# Reading a nanobody interface with an actinomycete monooxygenase

The target is an antibiotic biosynthesis monooxygenase from Actinomycetes, possibly a single domain of it.

Target sequence: MIVRMWEATIAPGRYDEAVEWVRRDLVKRALFTAGCMAAEILVHEGSPASVVLLTRWDVAPVFAEGPPDGMFVRARAQHLQTLRPDIA

Starting nanobody: QVQLVESGGGLVQAGGSLRLSCAASGLTGSIVLSGWFRQAPGKEREFVAAIWRNGITDYADSVKGRFTISRDNSKNTQYLQMNSLKPEDTAVYYCAAVERRRGDGGPTATYWGQGTQVTVSS

Co-folded model of the target and the binder:
């Protein structure tokens, strides 16, 4: 199982717009992509504000977030493997 | 096995209306997101409309105000009402559904119908 972590710093003055785009456009496109099992959104309402989308996948996805120009000042994605503690 | 079956496609004149239906069978969980996509010849499949289990809807800009997505919870059926049809709406329309089978945070699965042709003549 692969977790895709997409994290982005939101451009000043665009917090509400950016969160709405993530909640509606991005999450929708992820959930309609084959192999996607779950999505979770995390936000930080600071200065600068930021958002993280965690998606869970059977195999590493072919997926691009494709944010609108100027909505985020920085964004990156990475794929993480889950590591299970060996306990009963 | 889960199957999605579209119906209601056909030939219609520009300015006309069609209502597409998509019936889901074989579900073991609940549908959390329902959607319609379309693919015109020589183009990539594009998003048309979606409805979340909580009733929130979303539409492509090209269909907003003309198309309405809805669902009938009692029948596991979703609908796309298409009004004021244009020749540009000509495409094969696919329904899609995201099922969550166990509990919050459990695995989801995405299912697709085989498509129904919509042809809008001028």
């Amino acid at each position: 199982m692969i977790v895709r972590m997409w994290e982005a710093t939101i451009a000043p003055g665009r917090y509400d717009e950016a969160v709405e785009w993530v909640r509606r456009d991005l999450v929708k496109r992820a959930l309609f992509t084959a192999g996607c099992m779950a999505a979770e959104i995390l936000v930080h309402e600071g200065s600068p504000a930021s958002v993280v989308l965690l998606t869970r996948w059977d195999v590493a996805p072919v997926f691009a977030e494709g944010p609108p120009d100027g909505m985020f000042v920085r964004a990156r994605a990475q794929h993480l493997q889950t590591l299970r503690p060996d306990i009963a | 096995q889960v199957q999605l079956v579209e119906s209601g496609g056909g030939l219609v004149q520009a300015g006309g209306s069609l209502r597409l239906s998509c019936a889901a069978s074989g579900l073991t969980g609940s549908i959390v997101l329902s959607g319609w996509f379309r693919q015109a010849p020589g183009k990539e499949r594009e998003f048309v409309a979606a409805i979340w289990r909580n009733g929130i809807t979303d539409y492509a800009d090209s269909v907003k105000g003309r198309f309405t997505i809805s669902r009938d919870n009692s029948k596991n059926t979703q609908y796309l009402q298409m009004n004021s049809l244009k020749p540009e709406d000509t495409a094969v329309y696919y329904c899609a559904a995201v099922e969550r089978r166990r509990g919050d945070g459990g695995p989801t699965a995405t299912y697709w119908g085989q498509g129904t042709q919509v042809t809008v003549s001028s």

The starting design has no reliable modelled position on the target. All structures and binding changes here are computed, and none is confirmed by experiment.

Numbering runs sequentially along each chain, and CDR1–3 are the nanobody's binding loops. Replacements are always in the nanobody; the residues they touch are the target's. Each trial is compared with the template, the best design so far, which stays unless a new one is named.

## Trial 1: isoleucine in place of Val32, leucine in place of Arg53, arginine in place of Pro107

Problem: These positions lie in CDR1, CDR2 and CDR3 respectively, with no dependable contacts. How does the variant fare?

Solution: It ranks higher and becomes the template. Ile32 and Leu53 make no consistent contact, and Arg107 sits near the like-charged target Arg56, so the contacts leave the gain unexplained.

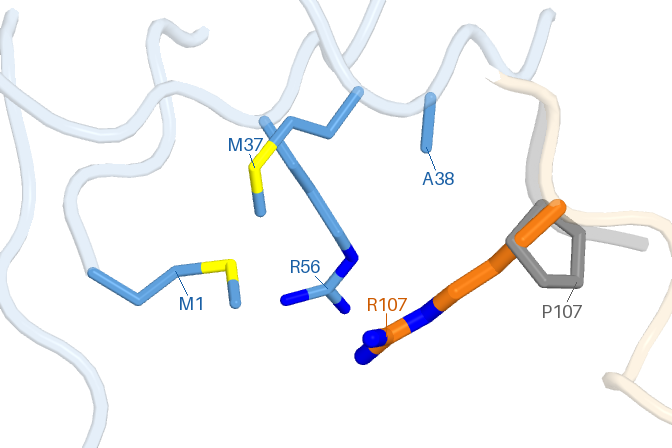
Arginine in place of Pro107 near target Met37 and Arg56, with the old side chain gray, the new orange and the target blue. Dashes in these pictures mark polar contacts in a single prediction; the description keeps to bonds found in a majority of the models.

## Trial 2: phenylalanine in place of Leu33, leucine in place of Ile56, lysine in place of Arg107

Problem: Leu33 (CDR1) rests against target Lys28 and Phe32, Ile56 (CDR2) grazes Arg24, and Arg107 (CDR3) neighbours Arg56. What follows?

Solution: The variant ranks far lower, with no reliable placement. A ring at 33 may crowd the target helix, though any replacement could be responsible.

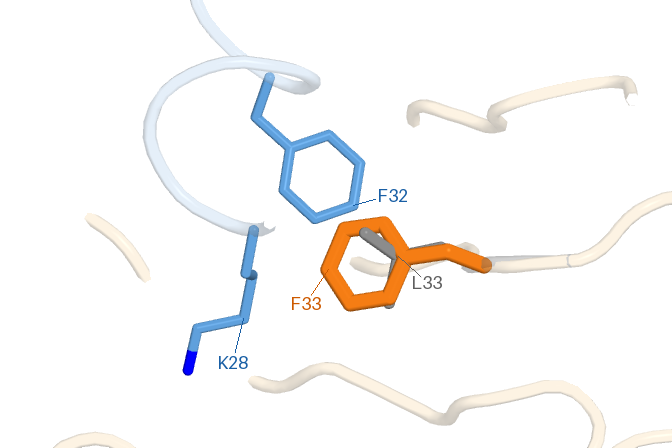
Phenylalanine in place of Leu33, with target Lys28 and Phe32.

## Trial 3: lysine in place of Asp58, phenylalanine in place of Ala96

Problem: Asp58 (CDR2) forms salt bridges with target Arg24 and Lys28, while Ala96 (CDR3) meets Phe32. What is predicted?

Solution: Binding is predicted to be much weaker, and the pose is uncertain. Lysine would face positive charges, and phenylalanine may not fit.

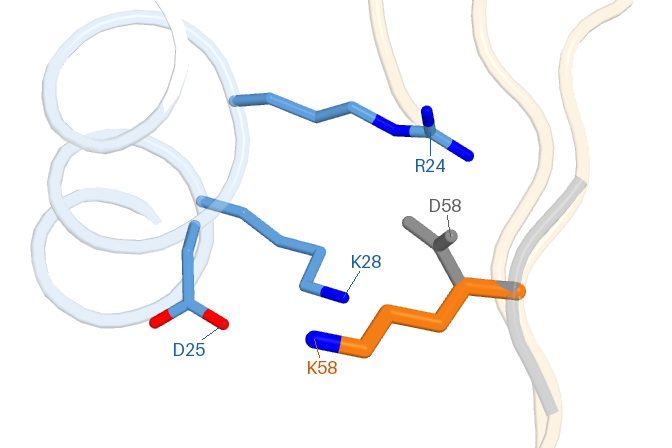
Lysine in place of Asp58, with target Arg24 and Lys28.

## Trial 4: histidine in place of Trp52, isoleucine in place of Thr57

Problem: In CDR2, Trp52 lies against target Arg24 and Lys28, and Thr57 brushes Arg24. How does this pair compare?

Solution: It underperforms in silico, without a dependable pose. Histidine probably covers less of those long side chains, but isoleucine may contribute.

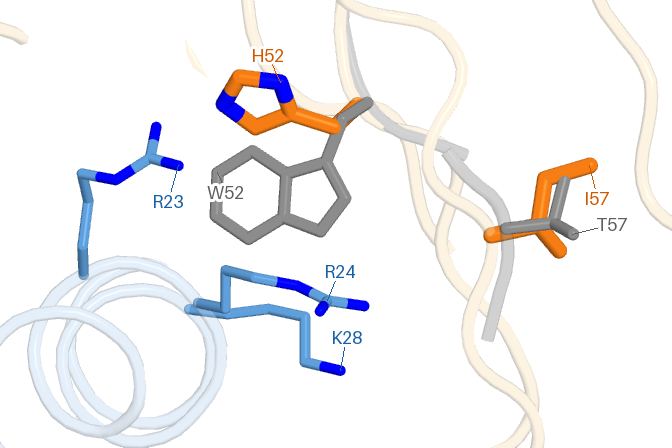
Histidine in place of Trp52 and isoleucine in place of Thr57, with target Arg24 and Lys28.

## Trial 5: methionine in place of Gly35, leucine in place of Ala50, serine in place of Arg107

Problem: Gly35 (CDR1) and Ala50 (CDR2) skim target Phe32, Ala50 also skims Lys28, and Arg107 (CDR3) is near Arg56. What happens?

Solution: The calculation strongly disfavors the variant and cannot place it reliably. Added bulk near Phe32 may outweigh any relief of charge repulsion.

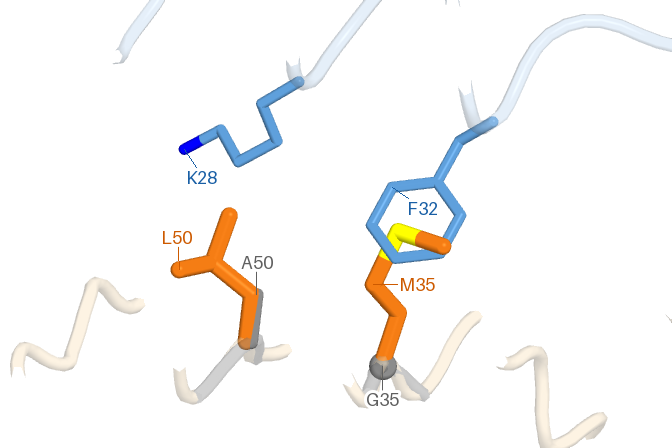
Methionine in place of Gly35 and leucine in place of Ala50, with target Lys28 and Phe32.

## Trial 6: alanine in place of Ser34

Problem: Ser34 (CDR1) lightly touches target Phe32. What does removing its hydroxyl do?

Solution: The replacement is predicted to boost binding and joins the template. Ala34 touches Phe32 just as lightly, while nanobody Trp52 gains target Val27 and nanobody Trp112 loses Phe32. The benefit may come from a subtle reseating.

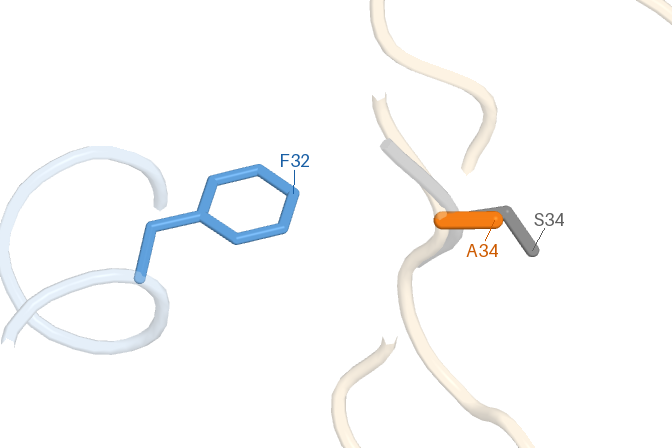
Alanine in place of Ser34, with target Phe32.

## Trial 7: methionine in place of Leu33, proline in place of Gly35, glycine in place of Ala97

Problem: Leu33 (CDR1) contacts target Lys28, Leu31 and Phe32; Gly35 (CDR1) and Ala97 (CDR3) graze Phe32. Where does this variant rank?

Solution: It ranks much lower, with no settled pose. Proline's rigidity or glycine's flexibility could disturb the backbone facing Phe32.

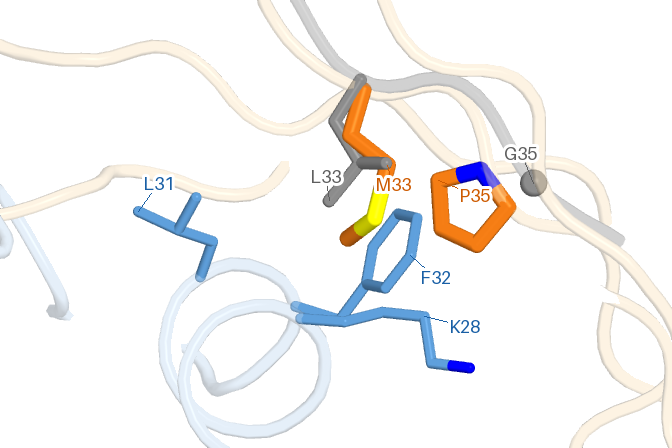
Methionine in place of Leu33 and proline in place of Gly35, with target Lys28, Leu31 and Phe32.

## Trial 8: methionine in place of Trp52, isoleucine in place of Val98, tyrosine in place of Gly106

Problem: Trp52 (CDR2) spans target Arg24, Val27, Lys28 and Leu31. In CDR3, Val98 meets Leu31 and Phe32, and Gly106 brushes Met37. What results?

Solution: The trio is predicted to diminish binding sharply, leaving the placement unclear. Losing tryptophan's broad face is one plausible cause.

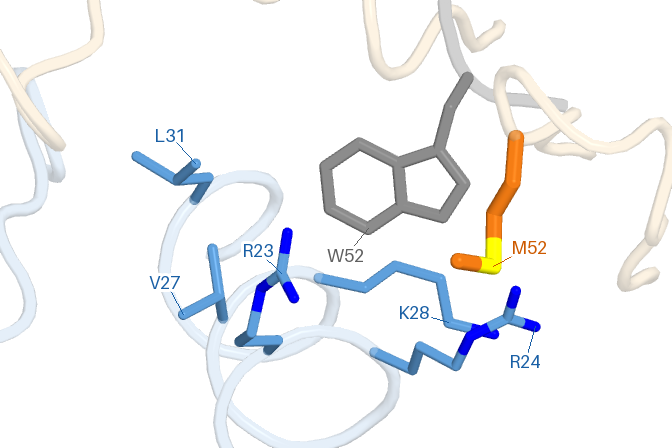
Methionine in place of Trp52, with target Arg24, Val27, Lys28 and Leu31.

## Trial 9: alanine in place of Gly35, glutamate in place of Asp58, asparagine in place of Thr108

Problem: Gly35 (CDR1) skims target Phe32, Asp58 (CDR2) pairs with Arg24 and Lys28, and Thr108 (CDR3) hydrogen-bonds to Met37's backbone. How does the design respond?

Solution: It underperforms badly in silico and lacks a trustworthy pose. Each replacement is conservative, suggesting that exact geometry matters at one or more sites.

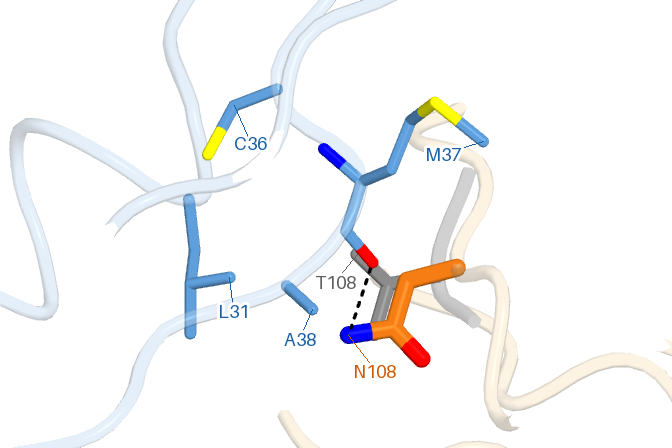
Asparagine in place of Thr108, with target Cys36 and Met37.

## Trial 10: phenylalanine in place of Ala96

Problem: Ala96 (CDR3) sits against target Phe32. What does a ring do here?

Solution: The variant is predicted to bind far more weakly, with no reliable pose. This replacement suffices alone, probably because Phe32 already fills the space.

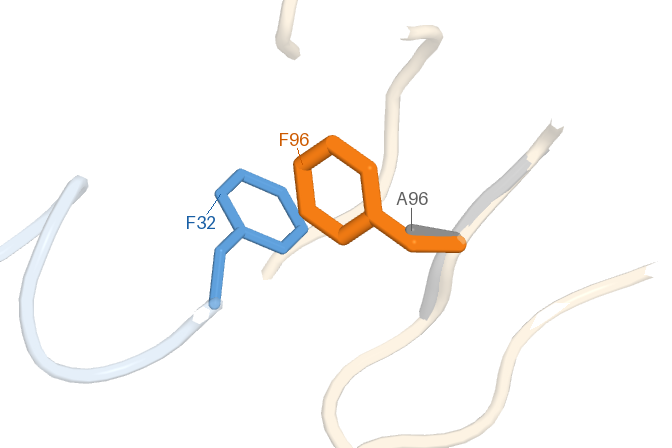
Phenylalanine in place of Ala96, with target Phe32.

## Trial 11: serine in place of Asn54

Problem: Asn54 (CDR2) has no lasting target contact. What is the effect?

Solution: The ranking is essentially unchanged, and the template stays. Serine makes no lasting contact either, which likely explains the tie.

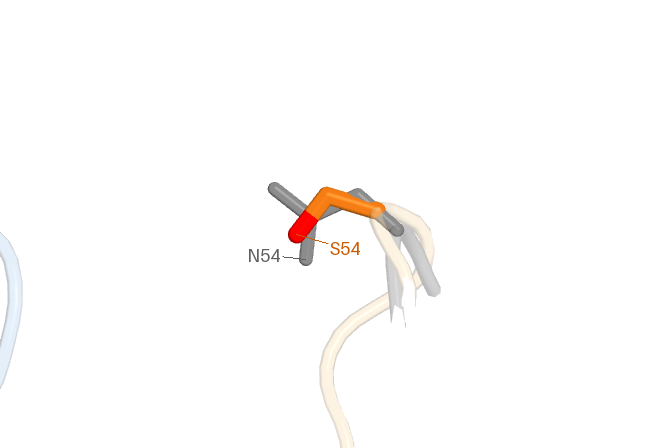
Serine in place of Asn54, with no target residue close enough to draw.

## Trial 12: phenylalanine in place of Trp52, tryptophan in place of Thr57 and Thr110

Problem: In CDR2, Trp52 covers target Arg24, Val27, Lys28 and Leu31, and Thr57's backbone hydrogen-bonds to Arg24. Thr110 (CDR3) hydrogen-bonds to Leu31's backbone and touches Phe32. What follows?

Solution: The set is heavily disfavored by the calculation, and its placement is doubtful. The new tryptophans may be too large, or phenylalanine too small.

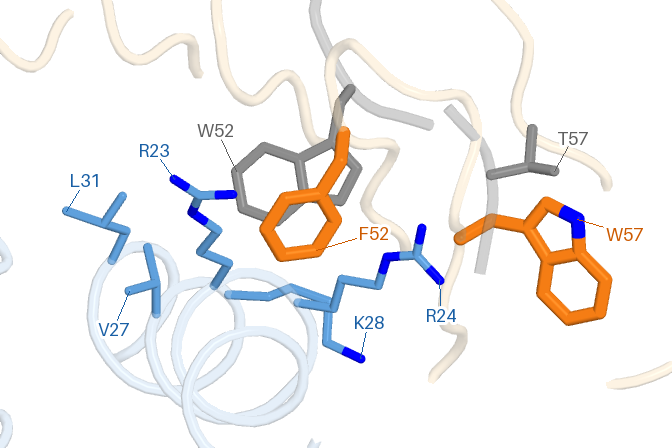
Phenylalanine in place of Trp52 and tryptophan in place of Thr57, with target Arg24, Val27 and Lys28.

## Trial 13: serine in place of Asn54 and Thr110

Problem: Asn54 (CDR2) has no regular partner; Thr110 (CDR3) hydrogen-bonds to target Leu31's backbone and touches Phe32. What is predicted?

Solution: The variant is predicted to bind much more tightly and becomes the template. Ser54 still has no partner, and Ser110 keeps Phe32 but loses the hydrogen bond. Since Ser54 alone was neutral, Ser110 probably drives the gain, perhaps by fitting better without threonine's methyl.

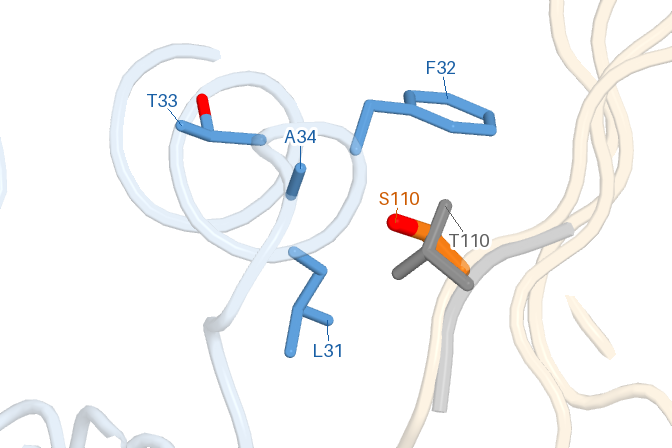
Serine in place of Thr110, with target Leu31 and Phe32.

## Trial 14: lysine in place of Ala50, aspartate in place of Val98, tyrosine in place of Thr108

Problem: Ala50 (CDR2) grazes target Lys28. In CDR3, Val98 contacts Leu31 and Phe32, and Thr108 hydrogen-bonds to the Cys36 and Met37 backbone. How does the variant rank?

Solution: It ranks far lower, without a credible pose. Repulsion from Lys28, charge against a hydrophobic patch and lost hydrogen bonds could each contribute.

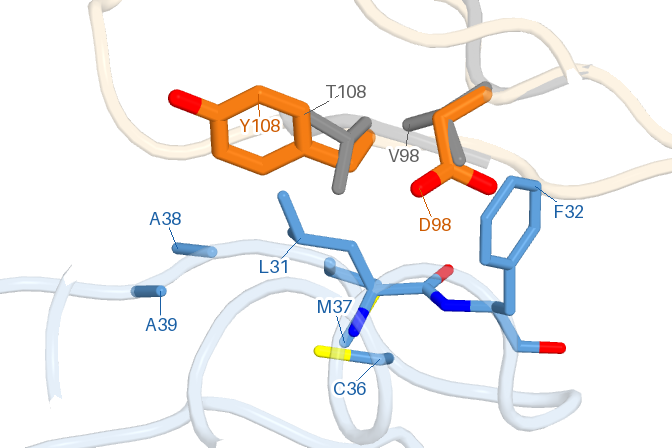
Aspartate in place of Val98 and tyrosine in place of Thr108, with target Leu31, Phe32, Cys36 and Met37.

## Trial 15: serine in place of Asp58, proline in place of Ala97

Problem: Asp58 (CDR2) bridges target Arg24 and Lys28, and Ala97 (CDR3) brushes Phe32. What happens?

Solution: The pair is predicted to diminish binding greatly, and no clear pose emerges. Serine cannot form salt bridges, and proline may distort CDR3's base.

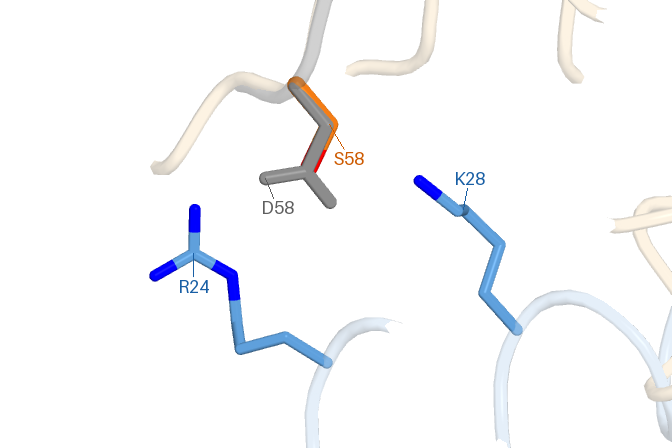
Serine in place of Asp58, with target Arg24 and Lys28.

## Trial 16: glutamate in place of Asp58, threonine in place of Ser110

Problem: Asp58 (CDR2) pairs with target Arg24 and Lys28, and Ser110 (CDR3) touches Phe32. What does an extra carbon on each do?

Solution: The variant underperforms markedly in silico. Glu58 touches both partners but keeps only the Lys28 salt bridge, and Thr110 regains its hydrogen bond to Leu31. Nanobody Trp52 trades target Arg24 for Leu31, and nanobody Thr57 loses its bond to Arg24. A looser hold on Arg24 may explain the drop, though neither replacement is isolated.

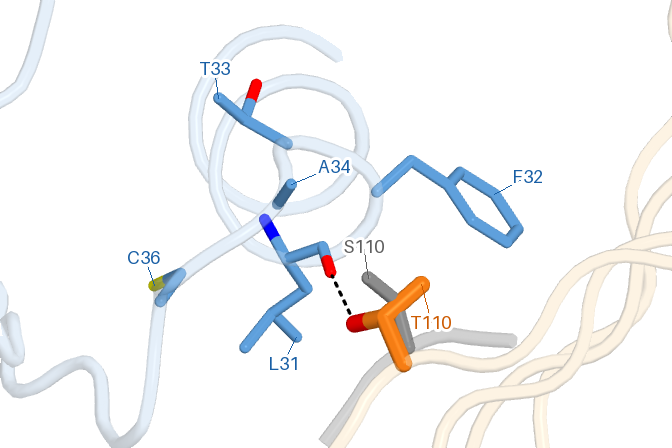
Threonine in place of Ser110, with target Leu31 and Phe32.

## Trial 17: phenylalanine in place of Trp52, glutamate in place of Asp58

Problem: In CDR2, Trp52 covers target Arg24, Val27 and Lys28, and Asp58 bridges Arg24 and Lys28. How do similar side chains fare?

Solution: Much weaker binding is predicted, with an uncertain placement. Ring size, acid length or both seem to matter.

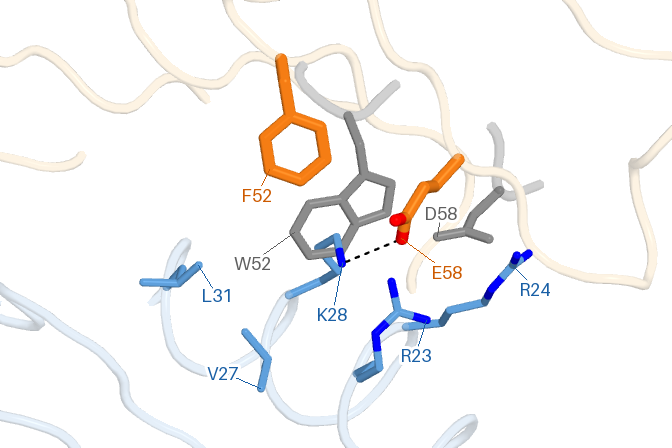
Phenylalanine in place of Trp52 and glutamate in place of Asp58, with target Arg24, Val27 and Lys28.

## Trial 18: valine in place of Leu33, tyrosine in place of Trp52, phenylalanine in place of Ile56

Problem: Leu33 (CDR1) meets target Lys28, Leu31 and Phe32. In CDR2, Trp52 covers Arg24, Val27 and Lys28, and Ile56 touches Arg24. What results?

Solution: The calculation strongly disfavors the combination and finds no dependable pose. Smaller side chains at 33 and 52 may leave gaps along the helix.

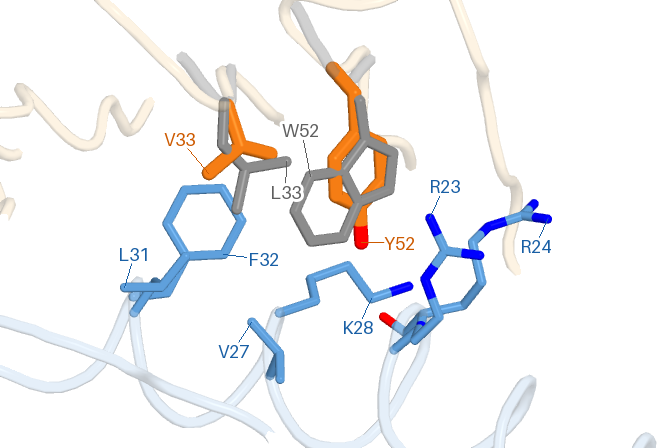
Valine in place of Leu33 and tyrosine in place of Trp52, with target Arg24, Lys28, Leu31 and Phe32.

## What this target wants

The best design comes from trial 13 and carries Ile32, Ala34, Leu53, Ser54, Arg107 and Ser110. It ranks far higher than the start, with moderate confidence in its predicted interface.

Final nanobody: QVQLVESGGGLVQAGGSLRLSCAASGLTGSIILAGWFRQAPGKEREFVAAIWLSGITDYADSVKGRFTISRDNSKNTQYLQMNSLKPEDTAVYYCAAVERRRGDGGRTASYWGQGTQVTVSS

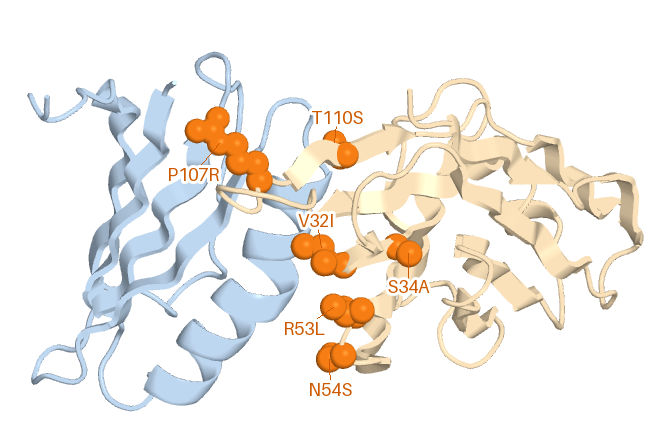
The final complex, with the target pale blue, the nanobody pale orange and side chains that differ from the start as orange spheres.

The predictions favor a close fit around target Phe32, supplied by nanobody Leu33, Val98 and framework Phe37, with small side chains at 34, 96 and 110. Along the same helix, they favor broad Trp52 over target Arg24, Val27 and Lys28, supported by nanobody Ile56, Thr57's backbone and framework Phe47. The short acid Asp58 pairs with both positive charges. At the other edge, nanobody Thr108 hydrogen-bonds to the backbone of target Cys36 and Met37, while nanobody Arg107 rests against Met37.

The clearest thing to avoid is an aromatic ring at 96. The predictions also disfavor every variant that replaces nanobody Leu33, Gly35, Trp52, Asp58, Val98 or Thr108, even conservatively, although those replacements always came with others and their individual costs remain uncertain.